The target is ejaculatory bulb-specific protein 3, from bees (Anthophila).

Target sequence: MLFAIFAITFAEEEEKYSSKYDDIDIDEILANPKLRNQYLDCYLGRKPCLTADAKYFKDKFPEAMATKCKKCTDKQVIFFDKAVSWFTENEPENWKKIVETAIRDAQNKEKE

The starting design is a helical minibinder of 92 residues: NESDEQVINILAFMLANLLRVQRKRGKSKKAIKYLWESLEFIRDAARKLLKKVEDPKQKKILKILLDMVNPVMGKVEKALEDDDDDDDDDDD

In silico complex, binder last:
């Protein structure tokens, strides 16, 4: 096995993300276009994040993708899987924009 | 550095998810164009990082990523060439 793959997977001991916002209803968010678009616009930087949970998850999303959600709580794994599946299946163009934005945000954090 | 490693890992995630979803979406013109644009983004980002990063482990991962992307892009490009005569319409 390539040891470069090992470096990617060495997030073995876990400080999990905060569970403070684990009470969100991801199914309601994804099913409601108005609510879904508020979260999407927050993620894409088009509009301010209107809720603390949206801001928190936006800040964690690039790392969650990069680690396949290894630092996620059990509920957050469900949130992540449902959101990724929903956008890739229903709005693939917006999924691409979400990923591109996450990359840009990760690069901009380094500069700041 | 940490953000380069994070970006490399995001690109790998994007590719894996893209290929998994492509099996479901079929071969419509829209789906193939989305696949091409997404692969192009991954390839270009990986090439840019390959010029920047110094860590041999990161370089190796980027080369593996490009080795996965480039053959798929070749197949997609041929599929798009068969259908791009509509886009060769003159005027504008």
């Amino acid at each position: 096995m390539l040891f470069a793959i090992f470096a990617i997977t060495f997030a073995e001991e876990e400080e999990k993300y905060s569970s403070k916002y684990d009470d969100i209803d991801i199914d309601e968010i994804l099913a409601n276009p108005k609510l879904r678009n508020q979260y999407l616009d927050c993620y894409l930087g088009r509009k301010p994040c209107l809720t603390a949970d949206a801001k928190y998850f936006k800040d964690k999303f690039p790392e969650a993708m990069a680690t396949k959600c290894k630092k996620c709580t059990d509920k957050q794994v469900i949130f992540f899987d449902k959101a990724v599946s929903w956008f890739t299946e229903n709005e693939p163009e917006n999924w691409k924009k979400i990923v591109e934005t996450a990359i840009r945000d990760a690069q901009n954090k380094e500069k700041e | 550095n940490e953000s380069d490693e994070q970006v490399i890992n995001i690109l790998a995630f994007m590719l894996a998810n893209l290929l998994r979803v492509q099996r479901k979406r079929g071969k419509s013109k829209k789906a193939i164009k989305y696949l091409w644009e997404s692969l192009e983004f991954i390839r270009d980002a990986a090439r840019k990082l390959l010029k920047k990063v110094e860590d041999p482990k990161q370089k190796k991962i980027l080369k593996i990523l490009l080795d996965m992307v480039n053959p798929v892009m070749g197949k997609v490009e041929k599929a798009l060439e068969d259908d791009d005569d509509d886009d060769d319409d003159d005027d504008d």

The site is mostly helical. It combines hydrophobic target residues, including M65, A66, F80, V84, V99 and I103, with charged ones such as E89, K96, E100 and E110. All structures here are models, and every effect on binding comes from a computed interface score rather than an experiment. Each trial changes the binder, starting from the best design so far, called the current lead.

## Trial 1: K52E

K52E leaves the score essentially unchanged. In binder helix 2, K52 forms a salt bridge with target E110, whereas glutamate finds no lasting partner. That bridge appears dispensable, and the starting design remains the current lead.

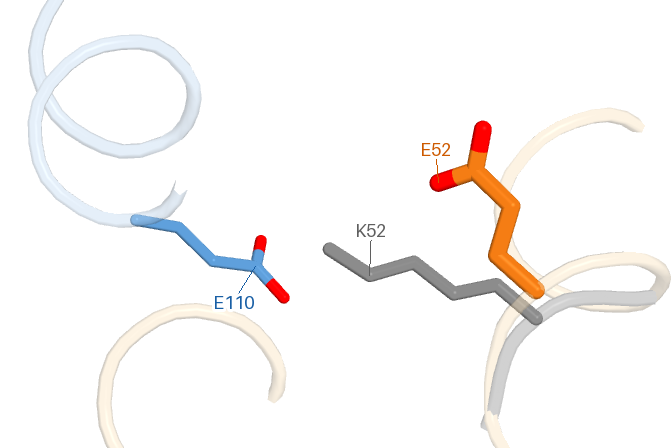
K52E beside target E110, with the old side chain gray, the new one orange and target residues blue. These views use one predicted model apiece and draw its polar contacts as dashes; the text follows the consensus of the predictions, so the two can differ.

## Trial 2: V7W+I61L

V7W+I61L brings a large predicted loss. V7, in binder helix 1, rests against target I103 and Q107, while I61 in helix 3 makes no stable target contact. The variant cannot be placed reliably. Tryptophan may be too bulky for valine's spot, though its effect is not isolated.

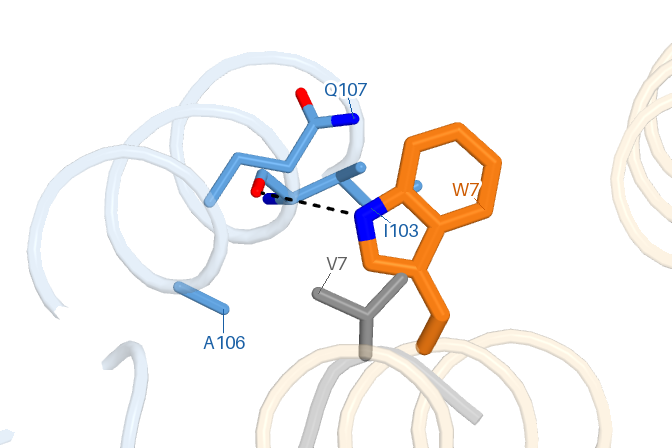
V7W with target I103, A106 and Q107.

## Trial 3: V7W+K24Y

V7W+K24Y is far inferior by the score, again without a dependable pose. Tyrosine cannot keep the salt bridge from binder K24, in helix 1, to target E89. V7W is common to both setbacks, making crowding at position 7 the simplest inference. Neither pair is kept.

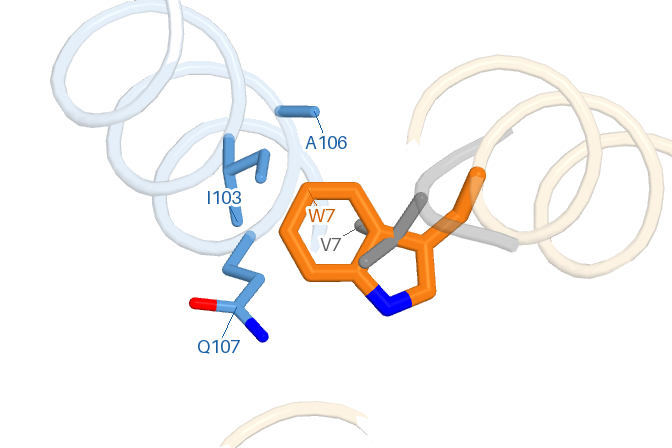
V7W laid onto the earlier design's pose, near target I103, A106 and Q107.

## Trial 4: R25H+E37R

The predicted effect of R25H+E37R is neutral. In helix 1, R25 lies against target P92, while histidine only grazes target E89. In helix 2, E37 brushes target K96, and arginine holds no contact. These contacts seem peripheral, and the current lead stands.

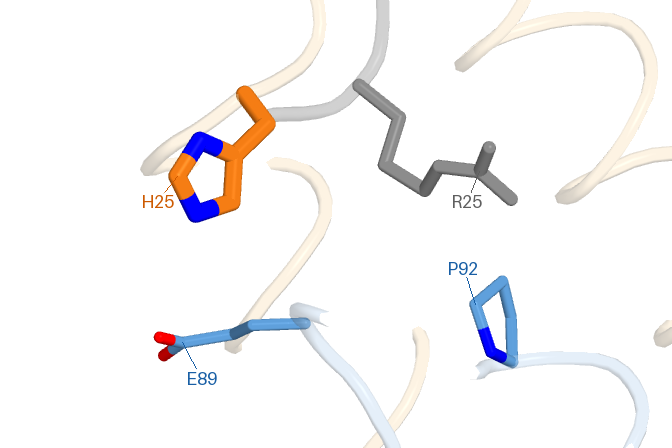
R25H with target E89 and P92.

## Trial 5: F41R

F41R produces a large predicted loss. From helix 2, F41 leans on target E100 and I103. Arginine could in principle pair with that glutamate, yet no reliable pose emerges. The flat, nonpolar ring probably supplies packing that a flexible, charged chain cannot, so F41 stays.

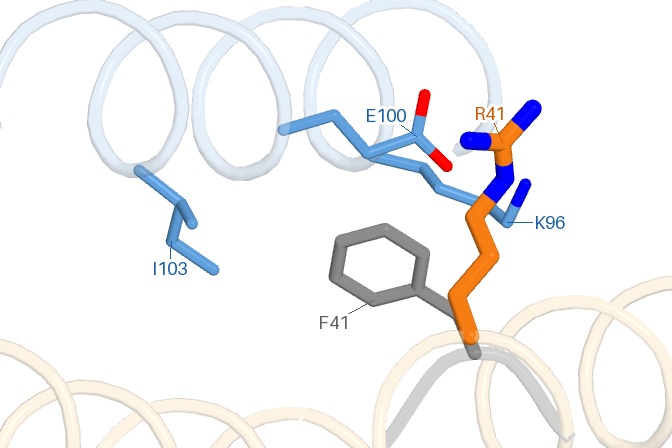
F41R laid onto the earlier design's pose, near target K96, E100 and I103.

## Trial 6: I10M+N17R

For I10M+N17R, the predicted effect is strongly negative. Both positions lie in helix 1, where I10 nestles among target P62, M65, A66 and I103, and N17 skims target V84, T88 and W95. The variant's placement is uncertain. Methionine may fit less snugly than branched isoleucine, or arginine may intrude on a largely nonpolar surface.

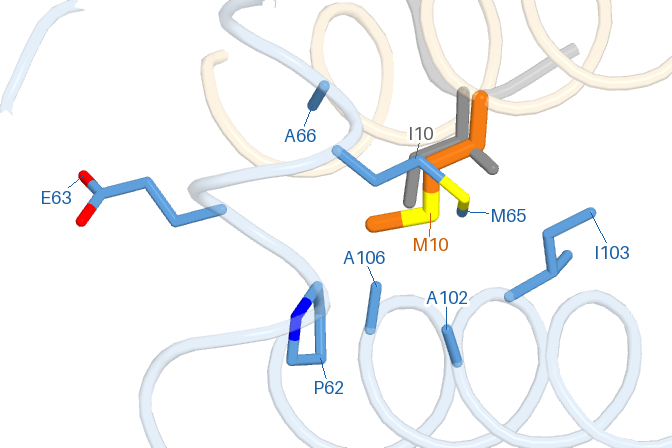
I10M with target residues including P62, M65, A66 and I103.

## Trial 7: I10R+K57A

I10R+K57A is far inferior by the score and yields no trustworthy pose. K57, in helix 3, has no persistent target contact, so suspicion falls on I10R, which would push a charge into the target's hydrophobic patch around M65 and I103. Both changes at position 10 so far are discarded with their partners.

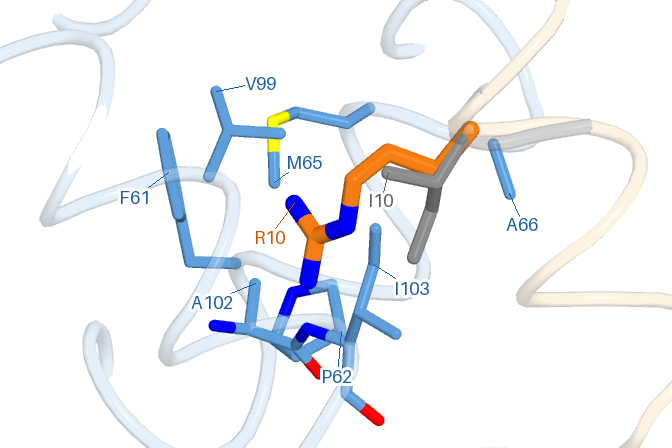
I10R laid onto the earlier design's pose, among target residues including M65, A66 and I103.

## Trial 8: N9R+K60R

N9R+K60R gives neither a predicted gain nor a loss. Arginine at position 9 in helix 1 meets target A66 as asparagine does, and position 60 in helix 3 engages the target with neither side chain. With these contacts unaltered, the starting design is still the current lead.

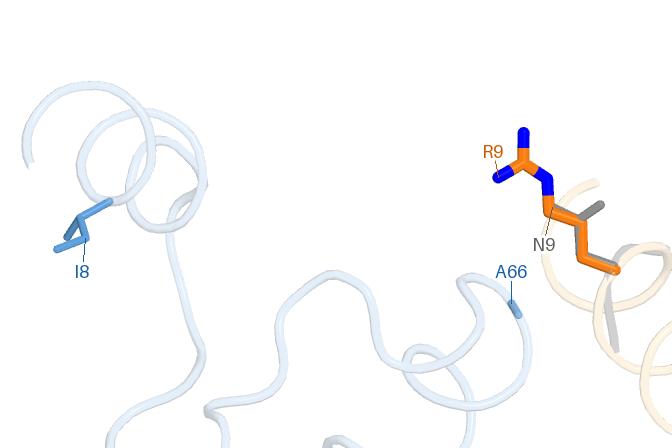
N9R with target I8 and A66.

## Trial 9: N1S+Y34N

N1S+Y34N delivers a predicted gain. At the binder's N terminus, a hydrogen bond to target E110 fades to a light touch. In helix 2, Y34 hydrogen-bonds to the backbone of target P92 and lies against P92, E93 and K96, while asparagine keeps only the packing with P92. These thinner contacts do not explain the gain, and neither change can be credited alone. Both enter the current lead.

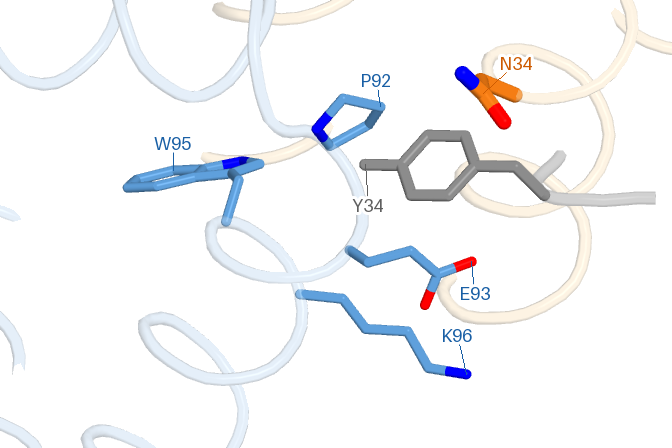
Y34N with target P92, E93, W95 and K96.

## Trial 10: I10T+F41Y

I10T+F41Y causes a large predicted loss, with no convincing pose. In the current lead, I10 contacts target A66, A102 and I103, and F41 contacts target K96, E100 and I103. Each change introduces a hydroxyl group near I103, plausibly disturbing nonpolar packing, but their shares cannot be separated.

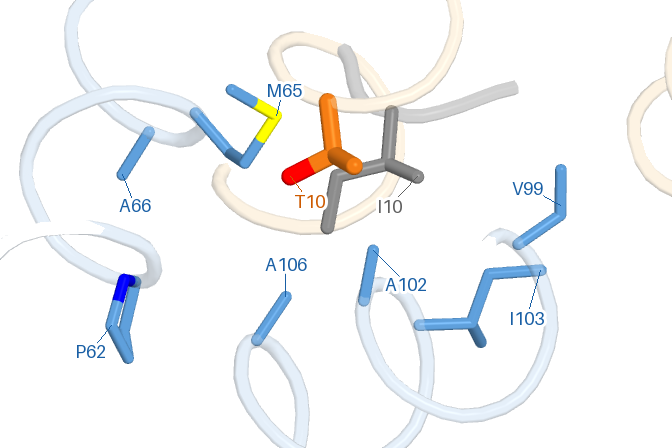
I10T with target residues including A66, A102 and I103.

## Trial 11: F13L

F13L is superior by the score. F13, in helix 1, sits against target M65, F80, V84 and W95, and leucine retains M65 and F80. Nearby, binder Q6 now rests on target A66, and binder N9 gains a hydrogen bond to the A66 backbone. The smaller hydrophobic side chain may let the helix settle more favorably. F13L joins the current lead.

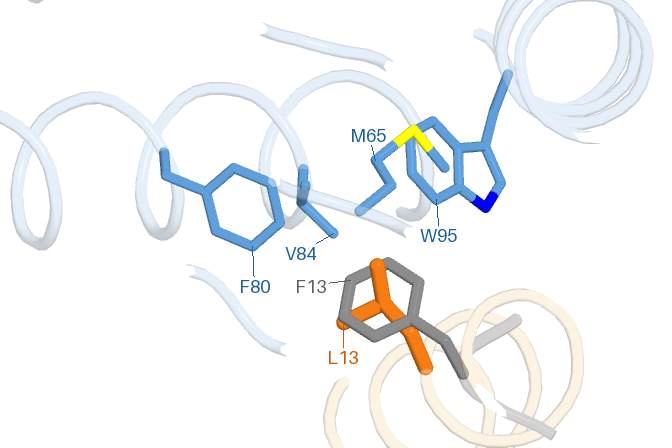
F13L with target M65, F80, V84 and W95.

## Trial 12: A45E

With A45E, the predicted effect is negligible. Neither alanine nor glutamate at this helix 2 position holds a target contact, so the added charge presumably has little to act on. The change is not kept.

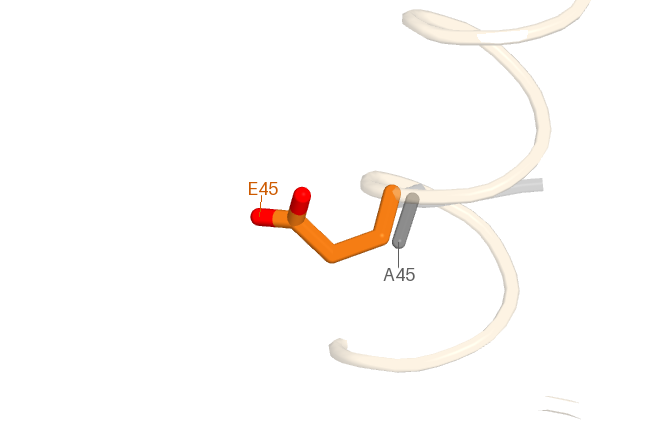
A45E, with no target residue close enough to be drawn.

## Trial 13: L13D

L13D is inferior by the score. Leucine's packing with target M65 and F80 gives way to glancing contacts with target M65 and K68, and no salt bridge forms. Shrinking the side chain is apparently useful here only if it stays hydrophobic. L13 remains.

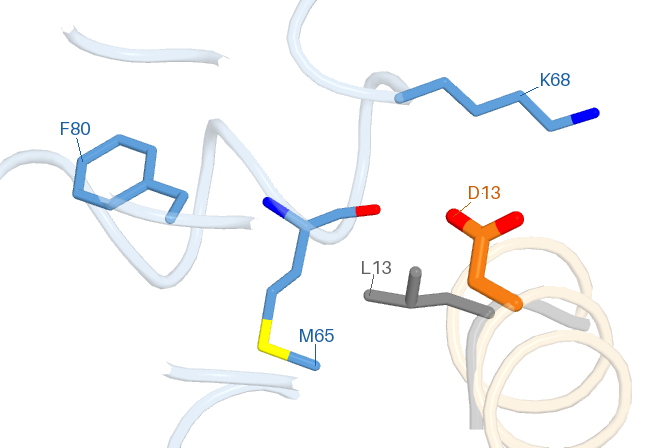
L13D with target M65, K68 and F80.

## Trial 14: L18A+I61Q

The predicted effect of L18A+I61Q is positive. Position 18 in helix 1 only brushes target T88, before and after, and position 61 in helix 3 stays without a stable target contact. The contacts offer no explanation, though a shift in how the binder's helices sit together is conceivable. Both changes pass into the current lead.

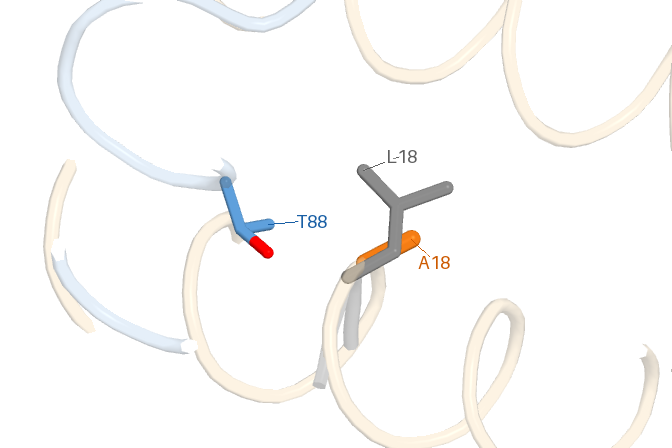
L18A with target T88.

## Trial 15: F41I

F41I results in a predicted loss. The ring now spans target K96, V99, E100 and I103, but isoleucine reaches only K96. Binder L13 also loses target F80, and binder N17 loses target V84. A new hydrogen bond from binder S3 to the backbone of target A106 and a salt bridge from binder E37 to target K96 do not compensate. Hydrophobicity alone seems insufficient, and F41 is retained.

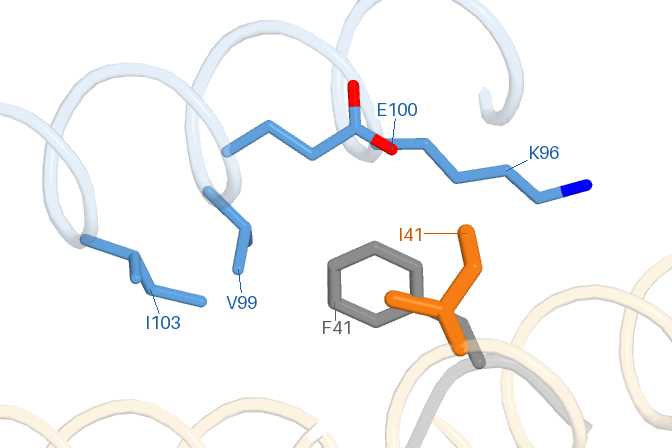
F41I with target K96, V99, E100 and I103.

## Trial 16: N17G+F41E

N17G+F41E is far inferior by the score. N17 lies against target V84 and T88, while glycine merely grazes T88 and may loosen helix 1. Glutamate at 41 trades the ring's packing for a salt bridge with target K96, but also approaches the like-charged target E100. Binder N9 picks up a contact with target K68. Either change could drive the loss, and neither is kept.

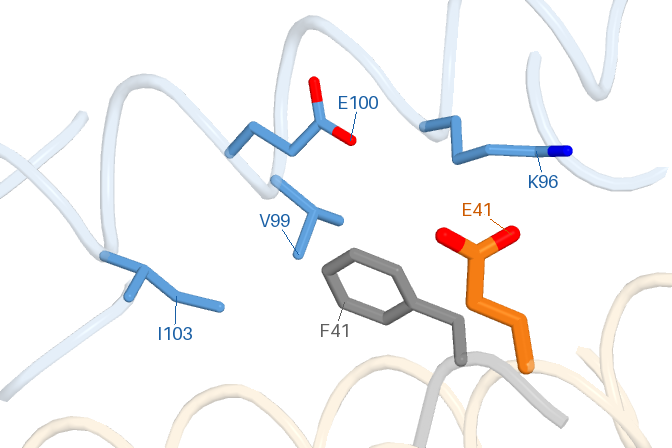
N17G's partner change, F41E, with target K96, V99, E100 and I103.

## The final design

The overall best comes from trial 14 and carries N1S+F13L+L18A+Y34N+I61Q. It is far superior to the start by the score, and its interface is modelled with confidence.

Final sequence: SESDEQVINILALMLANALRVQRKRGKSKKAIKNLWESLEFIRDAARKLLKKVEDPKQKKQLKILLDMVNPVMGKVEKALEDDDDDDDDDDD

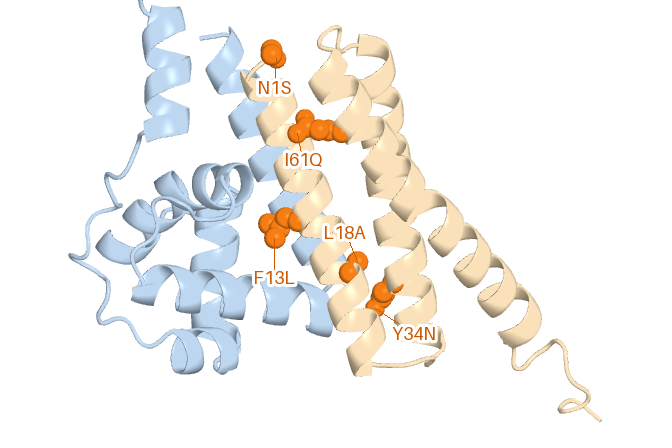
The whole final complex, with the target pale blue, the binder pale orange and side chains that differ from the start as orange spheres.

## What this target wants

The predictions favor a hydrophobic stripe along binder helix 1: compact V7 against target I103, branched I10 among target M65, A66, A102 and I103, and L13 against target M65 and F80. At position 13, leucine outperforms both the larger phenylalanine and the charged aspartate. From helix 2, they favor phenylalanine at 41, covering target K96, V99, E100 and I103. Every variant replacing it fares worse.

Polar binder residues surround this core. In the final model, S1 and S3 hydrogen-bond to target E110, N9 to the backbone of target A66 and R20 to target S85, while K24 pairs with target E89 and N17 rests on target V84 and T88. The individual worth of these contacts is untested.

The predictions argue against charge at binder positions 13 and 41 and, from paired changes only, against bulk at 7 and substitutions at 10 or 17. They tolerate charge changes at 45 and 52, and an extra salt bridge does not appear to make up for lost packing in the core.